# Fitting a helical minibinder to a DUF4265 protein

How can a small helical protein cover a surface that is part oily and part polar? The target, a DUF4265 domain-containing protein from Alphaproteobacteria, presents aromatic rings interspersed with charged side chains and loop backbone. Burying the rings is generally favorable, but polar groups that lose their water need new partners.

All structures and outcomes here, including every judgment about binding, come from prediction rather than experiment.

Target sequence: MDIENIALNPIDIVEDVIYQKKWNFSRAADHELVAELASSWCQYRLYFKWSKDISAISFTITFDLKFPQSKLNSAYELLGLINEKLWIGHFDITSKNGIPAYRYTVMSISDFDLLHKKLEDLVDIGIYECEKYYPSFHQVLFDEISVEKALKFSNFEIIGRA

Starting binder: DDEELQDFLDDFLEDTADRMRDIAREFLRDGDLDKDDALKEAGRIFMQAFKTLQAMYDDTTDPEERRLIHKAQSQLFRDLFDVVEEIREQ

Here is the predicted structure of the unmutated complex.
């Protein structure tokens, strides 16, 4: 078989990363992959999308919280305070669905071993940040406390350290 | 029935909080109890309770039941925070 006729799709590299972590996933299309894992808090949904036009892979993690319109201003304040602490990626929330998401976009490169390592590290970082800040989102949403107080619940790293 | 669920959640939360407070009380009474071990044990009790409530959340589609369970989880966070602060005040 001519190796030049077997094009490696960056989502194939994502699939290998997710497969090695033993998470459930599906590919509804060649340019995207959805994975799910049980975290310490809830089911996380990981979404990867390849954009050929800009040679980039977008990475999104969502969890089981949904902010009503009445709490979006508090959510925005929380996002601002969390994001100033992040080195990699950011959290956002759209007014359309109210669902918080961790996002990061990585440029695809031809060195697929290096790409695999970068994607593996990105996934680990994203999961870590979601595990760390989920309690703060939960408390802003369900407990009528200030955003500043809600952030204190993310300073207690119970999950990976117990 | 929502009232039965709320009664269960109230009892579950009280029992869980009592278990965590017992760790704090034991730490304060026993001068040899390691602060880090007390924090880890309280955290373990909390996480077991949180995951129990999350499994209940995952098993229902009723919006009111889901709301009640999320409020119970919020109370668990508050109870853990109080216990951790009590242990740290040593």
């Amino acid at each position: 078989m001519d190796i030049e006729n077997i094009a490696l799709n960056p989502i194939d590299i994502v699939e290998d990363v997710i497969y090695q972590k033993k998470w459930n996933f599906s590919r509804a299309a060649d340019h995207e992959l959805v994975a799910e894992l049980a975290s310490s808090w809830c089911q996380y949904r990981l979404y990867f999308k390849w954009s050929k036009d800009i040679s980039a892979i977008s990475f999104t993690i969502t969890f089981d919280l949904k902010f009503p319109q009445s709490k979006l201003n508090s959510a925005y304040e929380l996002l601002g305070l969390i994001n100033e602490k992040l080195w990699i990626g950011h959290f956002d929330i759209t007014s359309k669905n109210g669902i918080p998401a961790y996002r990061y976009t990585v440029m695809s490169i031809s060195d697929f071993d290096l790409l695999h390592k970068k994607l593996e590290d990105l996934v680990d970082i994203g999961i870590y940040e979601c595990e760390k800040y989920y309690p703060s989102f939960h408390q802003v949403l369900f407990d009528e406390i200030s955003v500043e107080k809600a952030l204190k619940f993310s300073n207690f790293e119970i999950i990976g350290r117990a | 029935d929502d009232e039965e669920l709320q009664d269960f959640l109230d009892d579950f939360l009280e029992d869980t909080a009592d278990r965590m407070r017992d760790i704090a009380r034991e730490f304060l009474r026993d001068g040899d109890l390691d602060k880090d071990d007390a924090l880890k044990e309280a955290g373990r009790i909390f996480m077991q309770a949180f995951k129990t409530l999350q499994a209940m959340y995952d098993d229902t589609t009723d919006p009111e039941e889901r709301r009640l369970i999320h409020k119970a989880q919020s109370q668990l966070f508050r109870d853990l925070f109080d216990v951790v602060e009590e242990i740290r005040e040593q």

The 90-residue binder meets the target with its second and third helices. Each candidate is made from the current lead, initially this starting design, and compared with it.

## 1. M47H, F50W and R78T

On helix 2, the binder's Met47 lies against the target's Ser40, Trp41 and Ile158, and Phe50 also meets Trp41. On helix 3, Arg78 forms a salt bridge with the target's Asp143.

The candidate ranks better and becomes the current lead. His47 hydrogen-bonds to the target backbone at Glu157 and Ile159. Trp50 bonds to the backbone of Trp41 and reaches the target's Tyr134, while Thr78 hydrogen-bonds to Asp143. Rings that both pack and donate hydrogen bonds plausibly suit this mixed surface, though no single mutation can take the credit.

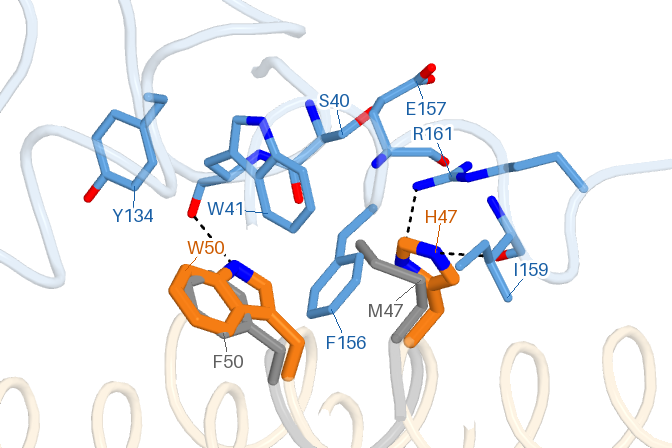
M47H and F50W near the target's Trp41, Tyr134, Glu157 and Ile159, with old side chains gray, new ones orange and target residues blue. Dashes in these pictures mark polar contacts in a single prediction; the text counts only contacts that most of the models share.

## 2. Y57M, H70L and V84Q

The binder's His70, on helix 3, rests on the target's Phe142. Its Tyr57 and Val84 only graze the target's Asp64 and Ile159, respectively.

The result is a large predicted loss. Leu70 still meets Phe142, Met57 has no lasting contact, and Gln84 bonds to the target backbone at Glu157. The binder's His47 loses its contact with Trp41 and its bond to Ile159, which may outweigh the new bond.

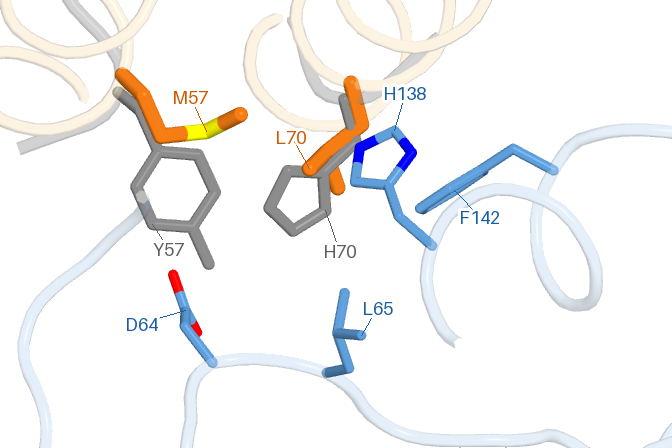
H70L and Y57M with the target's Asp64, Leu65, His138 and Phe142.

## 3. T78Q, L80W and F81R

Along binder helix 3, Thr78 bonds to the target's Asp143, Leu80 touches Phe156, and Phe81 covers Lys152, Phe153 and Phe156.

This combination ranks worse, and the binder shifts. Gln78 keeps the Asp143 bond, and Trp80 moves onto Phe153 and Ile159. Arg81 pairs with Asp143 but sits near the target's positively charged Lys149. Repulsion and the added bulk are both possible causes.

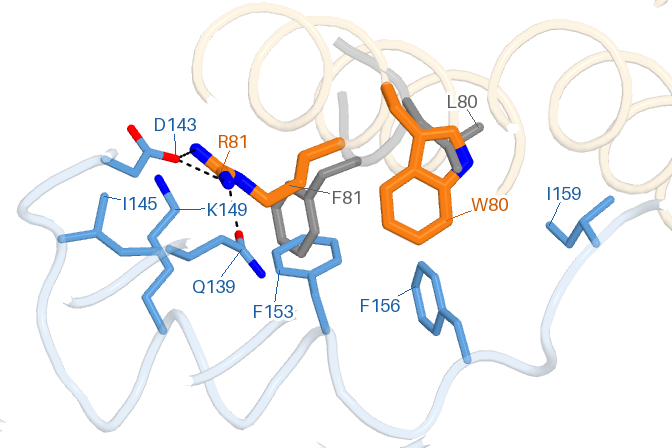
F81R and L80W among the target's Asp143, Lys149, Phe153, Phe156 and Ile159.

## 4. F81D

Here the binder's Phe81 changes alone, from a ring lying on the target's Lys152, Phe153 and Phe156 to a small acid.

The mutation is predicted to be tolerated, with about the same rank, and the lead stands. Asp81 keeps those neighbors and forms a salt bridge with Lys152, although the binder's Thr78 lets go of Asp143. The charge pair may compensate for the lost nonpolar surface.

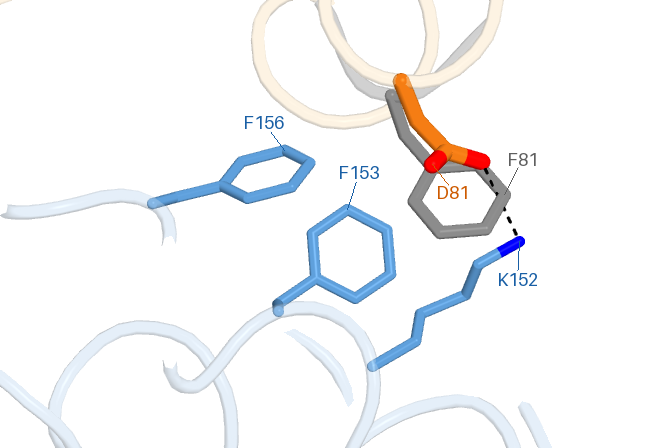
F81D beside the target's Lys152, Phe153 and Phe156.

## 5. Y57K, F77S and F81V

The binder's Phe77 sits centrally, among the target's Trp41, Pro135, His138, Gln139, Phe153 and Phe156. Phe81 shares the phenylalanine patch, and Tyr57 brushes the target's Asp64.

Together the mutations are predicted to be damaging. Lys57 gains a salt bridge to Asp64, but Ser77 and Val81 reach only Phe153 and Phe156. Serine probably leaves the central hollow underfilled.

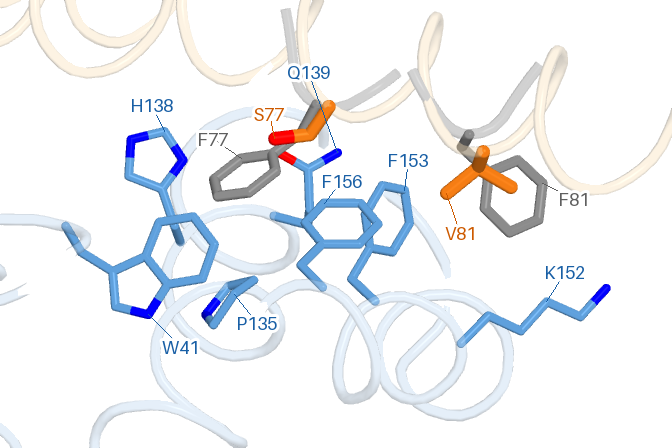
F77S and F81V with the target's Trp41, Pro135, His138, Phe153 and Phe156.

## 6. G43Y

Gly43, on binder helix 2, makes only faint contact with the target loop at Ile159 and Gly160.

Tyrosine here ranks worse. It packs against the target's Phe156 and Ile159, but the binder's His47 loses its bond to the Ile159 backbone. Glycine may leave the room this loop needs to approach closely.

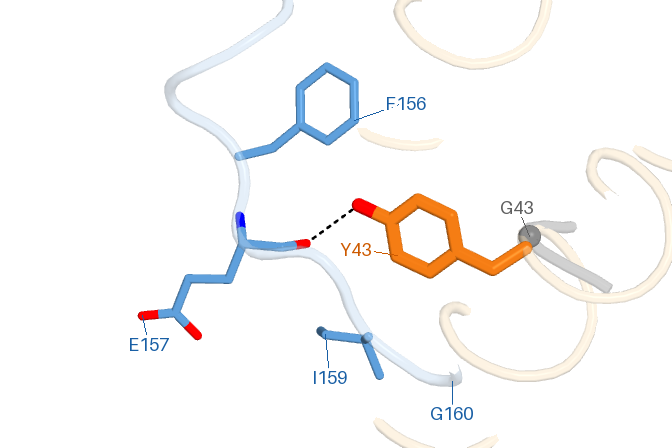
G43Y near the target's Phe156, Glu157, Ile159 and Gly160.

## 7. Q73L

In the current lead, Gln73 on binder helix 3 only skims the target's His138.

Replacing it brings a large predicted loss. Leu73 touches His138 just as lightly, yet elsewhere the binder's His47, Gln54 and Thr78 lose interactions with Ile159, Cys42 and Asp143, respectively. Local contacts do not explain so widespread an effect.

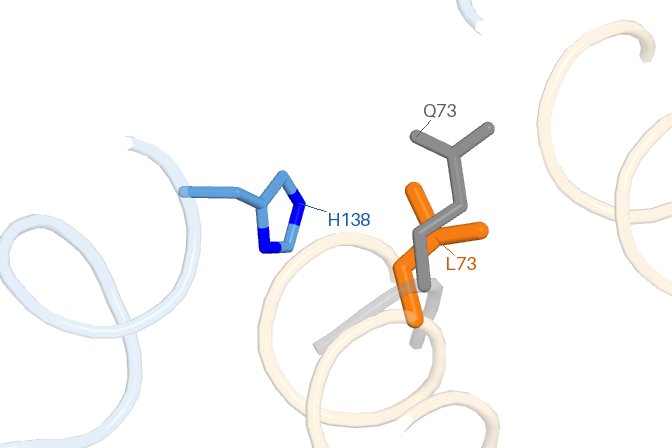
Q73L beside the target's His138.

## 8. H70Q

The binder's His70, which leans on the target's Phe142, now changes alone.

Glutamine is predicted to be advantageous, and this candidate becomes the current lead. Gln70 keeps the Phe142 contact, and the binder's Gln54 recovers a hydrogen bond to the target's Asp64 that the starting design had. A flexible amide may let the helices settle more comfortably.

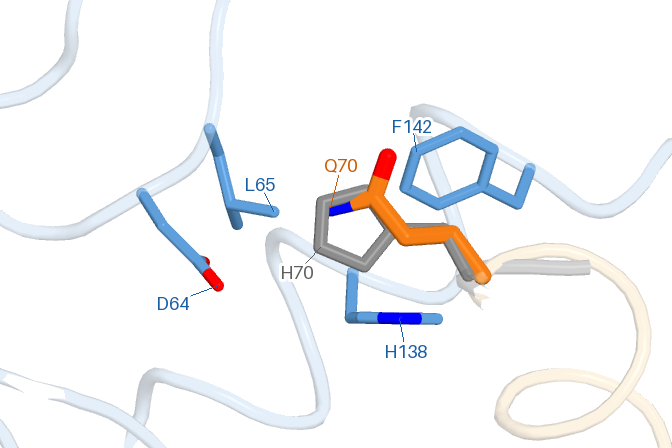
H70Q with the target's Asp64, Leu65, His138 and Phe142.

## 9. E85L

Glu85, near the end of binder helix 3, has no persistent contact with the target.

The candidate ranks worse. Leu85 finds no partner either, so contacts offer no explanation. Removing a negative charge in the region facing the target's lysines is one possible cost.

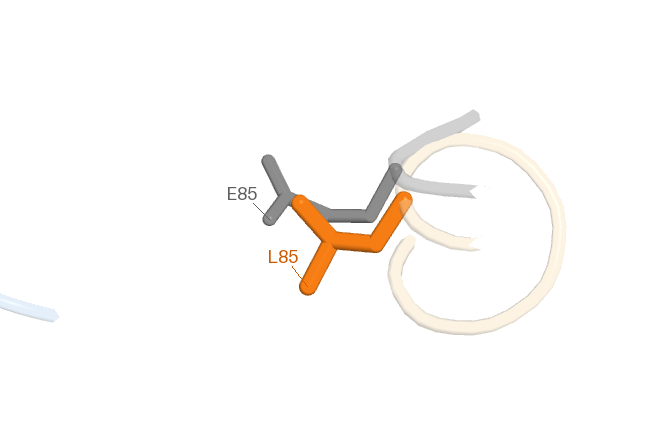
E85L, with no target residue close enough to draw.

## 10. Q54R, F77L and E85L

On helix 2, the binder's Gln54 touches the target's Trp41 and Cys42 and bonds to Asp64. Phe77 fills the central hollow, and Glu85 has no steady partner.

The rank is essentially unchanged, so the lead stays. Arg54 forms a salt bridge with Asp64, Leu77 keeps the old ring's neighbors except Phe156, and Leu85 remains unengaged. Since E85L alone ranks worse, the other mutations may offset it.

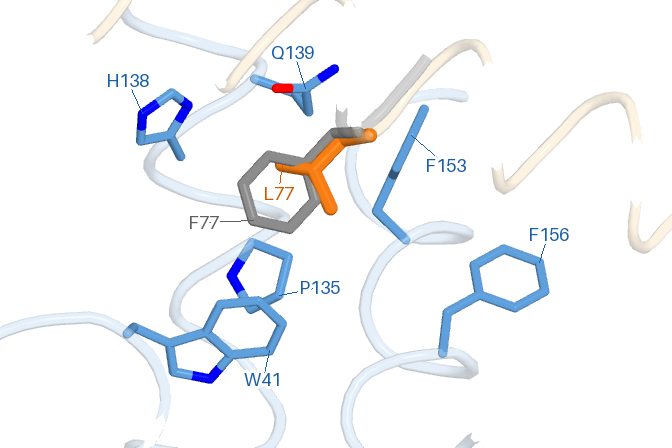
F77L among the target's Trp41, Pro135, His138, Gln139, Phe153 and Phe156.

## 11. F46Y, K71P and F81M

The binder's Phe46 packs against the target's Trp41, and Lys71 lies on Phe142 and bonds to its backbone. Phe81 spans the target's Lys149, Lys152, Phe153 and Phe156.

This candidate ranks far worse, and no reliable binding arrangement is predicted, so new contacts cannot be read. Proline is the chief suspect, because it lacks the backbone NH that helix 3 needs, but its effect is not isolated.

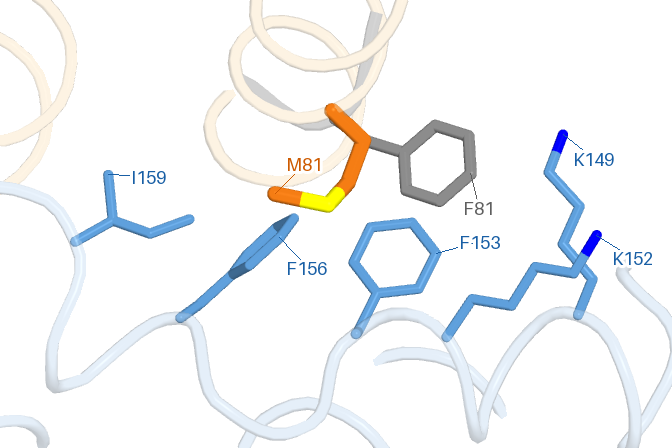
F81M, with the variant overlaid on the earlier pose, near the target's Lys149, Lys152, Phe153 and Phe156.

## 12. D7A, F77L and F81L

Asp7, on binder helix 1, is away from the interface. Phe77 occupies the central hollow, and Phe81 covers the adjoining phenylalanines and lysines of the target.

The outcome is a predicted gain, and all three mutations enter the current lead. Leu77 keeps its neighbors except Trp41, Leu81 retains Lys152, Phe153 and Phe156, and Ala7 makes no contact. The binder's Glu85 now forms a salt bridge with Lys152. The smaller leucines may let this helix seat better while staying nonpolar, although their separate shares are unknown.

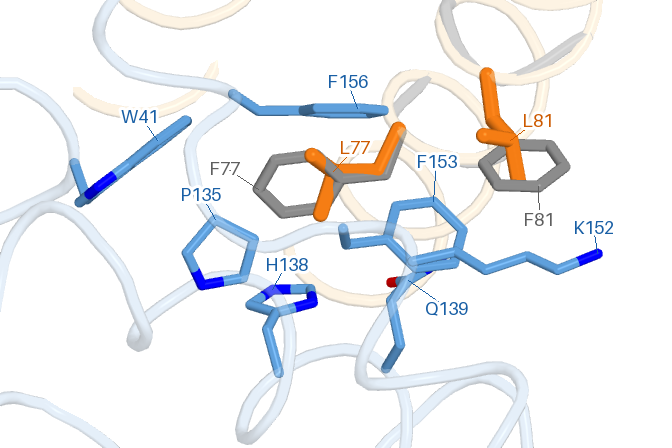
F77L and F81L with the target's Pro135, His138, Lys152, Phe153 and Phe156.

## 13. R67L, Q75R and V84A

On binder helix 3, neither Arg67 nor Gln75 steadily contacts the target, and Val84 just grazes the target's Ile159.

The set is predicted to be tolerated, ranking about level, and is not carried forward. Leu67 reaches the target's Phe142, while Arg75 and Ala84 have no lasting partners. These positions seem peripheral, though opposing effects could cancel.

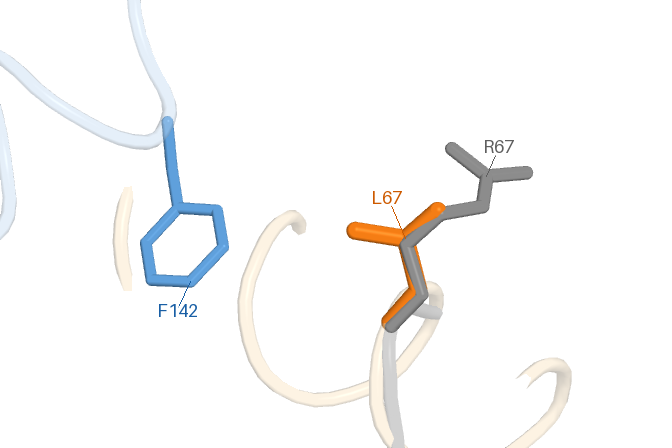
R67L beside the target's Phe142.

## 14. Q73H

The binder's Gln73, still in only light contact with the target's His138, becomes histidine.

This is predicted to be strongly damaging. His73 hardly engages His138, while the binder's His47 loses its Ile159 bond and Glu157 packing, and Gln54 leaves the target's Cys42. Both nonpolar and polar replacements fare badly, so glutamine may help position the helices in a way the contacts do not reveal.

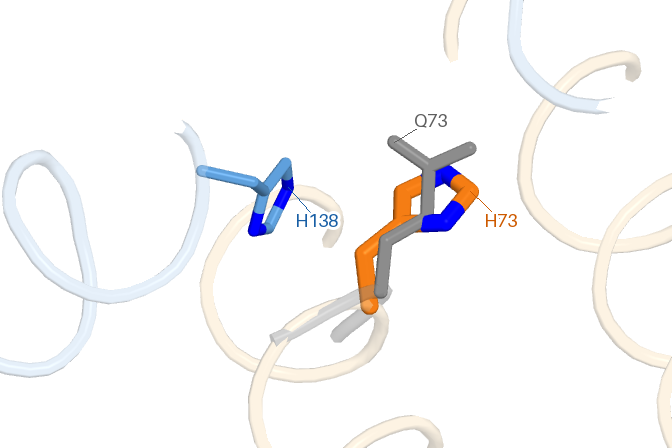
Q73H next to the target's His138.

## 15. K40Y, Q70F and V84I

The binder's Gln70 rests on the target's Phe142, while its Lys40 and Val84 brush the target's Gly160 and Ile159, respectively.

The candidate ranks far worse and adopts a different pose. Phe70 meets the target's Ile109, Leu114, Leu115 and Lys118, Tyr40 meets its Lys85, and Ile84 its Trp87. The added nonpolar surface may favor a competing patch.

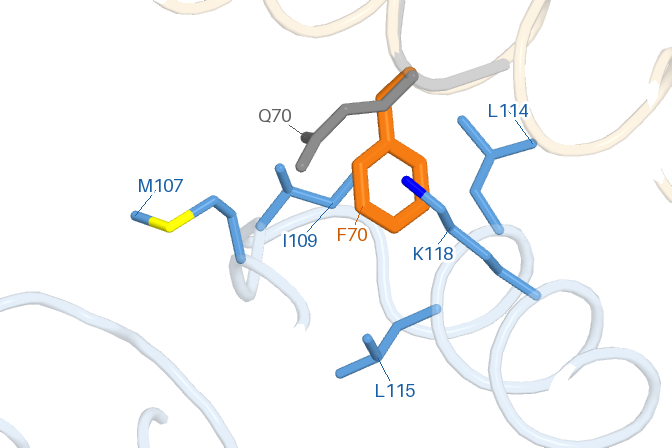
Q70F, with the old binder overlaid on the new pose, near the target's Ile109, Leu114, Leu115 and Lys118.

## What this target wants

Candidate 12 is the best design overall. It carries D7A, M47H, F50W, H70Q, F77L, R78T and F81L, ranks far better than the start, and has a confidently predicted interface.

Final binder: DDEELQAFLDDFLEDTADRMRDIAREFLRDGDLDKDDALKEAGRIFHQAWKTLQAMYDDTTDPEERRLIQKAQSQLLTDLLDVVEEIREQ

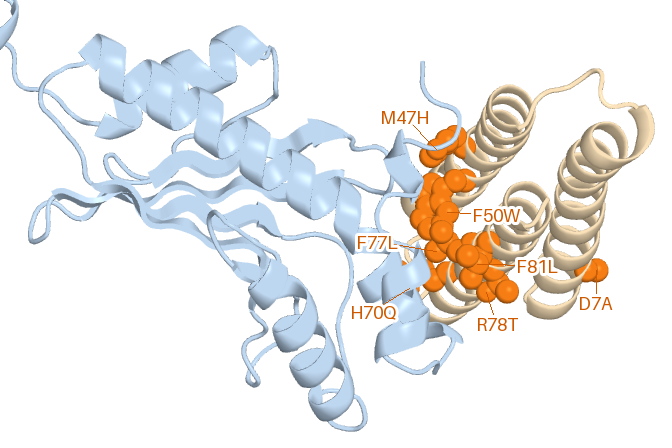
The final complex, with the target pale blue, the binder pale orange and side chains that differ from the start as orange spheres.

On binder helix 2, the predictions favor Phe46, Trp50 and Gln54 around the target's Trp41, with His47 bonding to the backbone at Glu157 and Ile159. Loss of the Ile159 bond repeatedly accompanies a worse rank. Nearby, they favor glycine over tyrosine at binder position 43.

On helix 3, they favor medium-sized nonpolar side chains, with Leu77 in the central hollow and Leu80 and Leu81 along the target's Phe153 and Phe156. Position 81 also tolerates an acid that pairs with the target's Lys152. Polar binder residues border this core: Gln70 lies on Phe142, Ser74 and Thr78 bond to Gln139, and Glu85 pairs with Lys152. Gln73 is worth keeping despite its slight contact.

The predictions argue against leucine or histidine at binder position 73 and against leucine at 85 on its own. With less certainty, because these came in combinations, they also discourage serine at 77, arginine at 81, proline within helix 3 and extra hydrophobic bulk at the rim.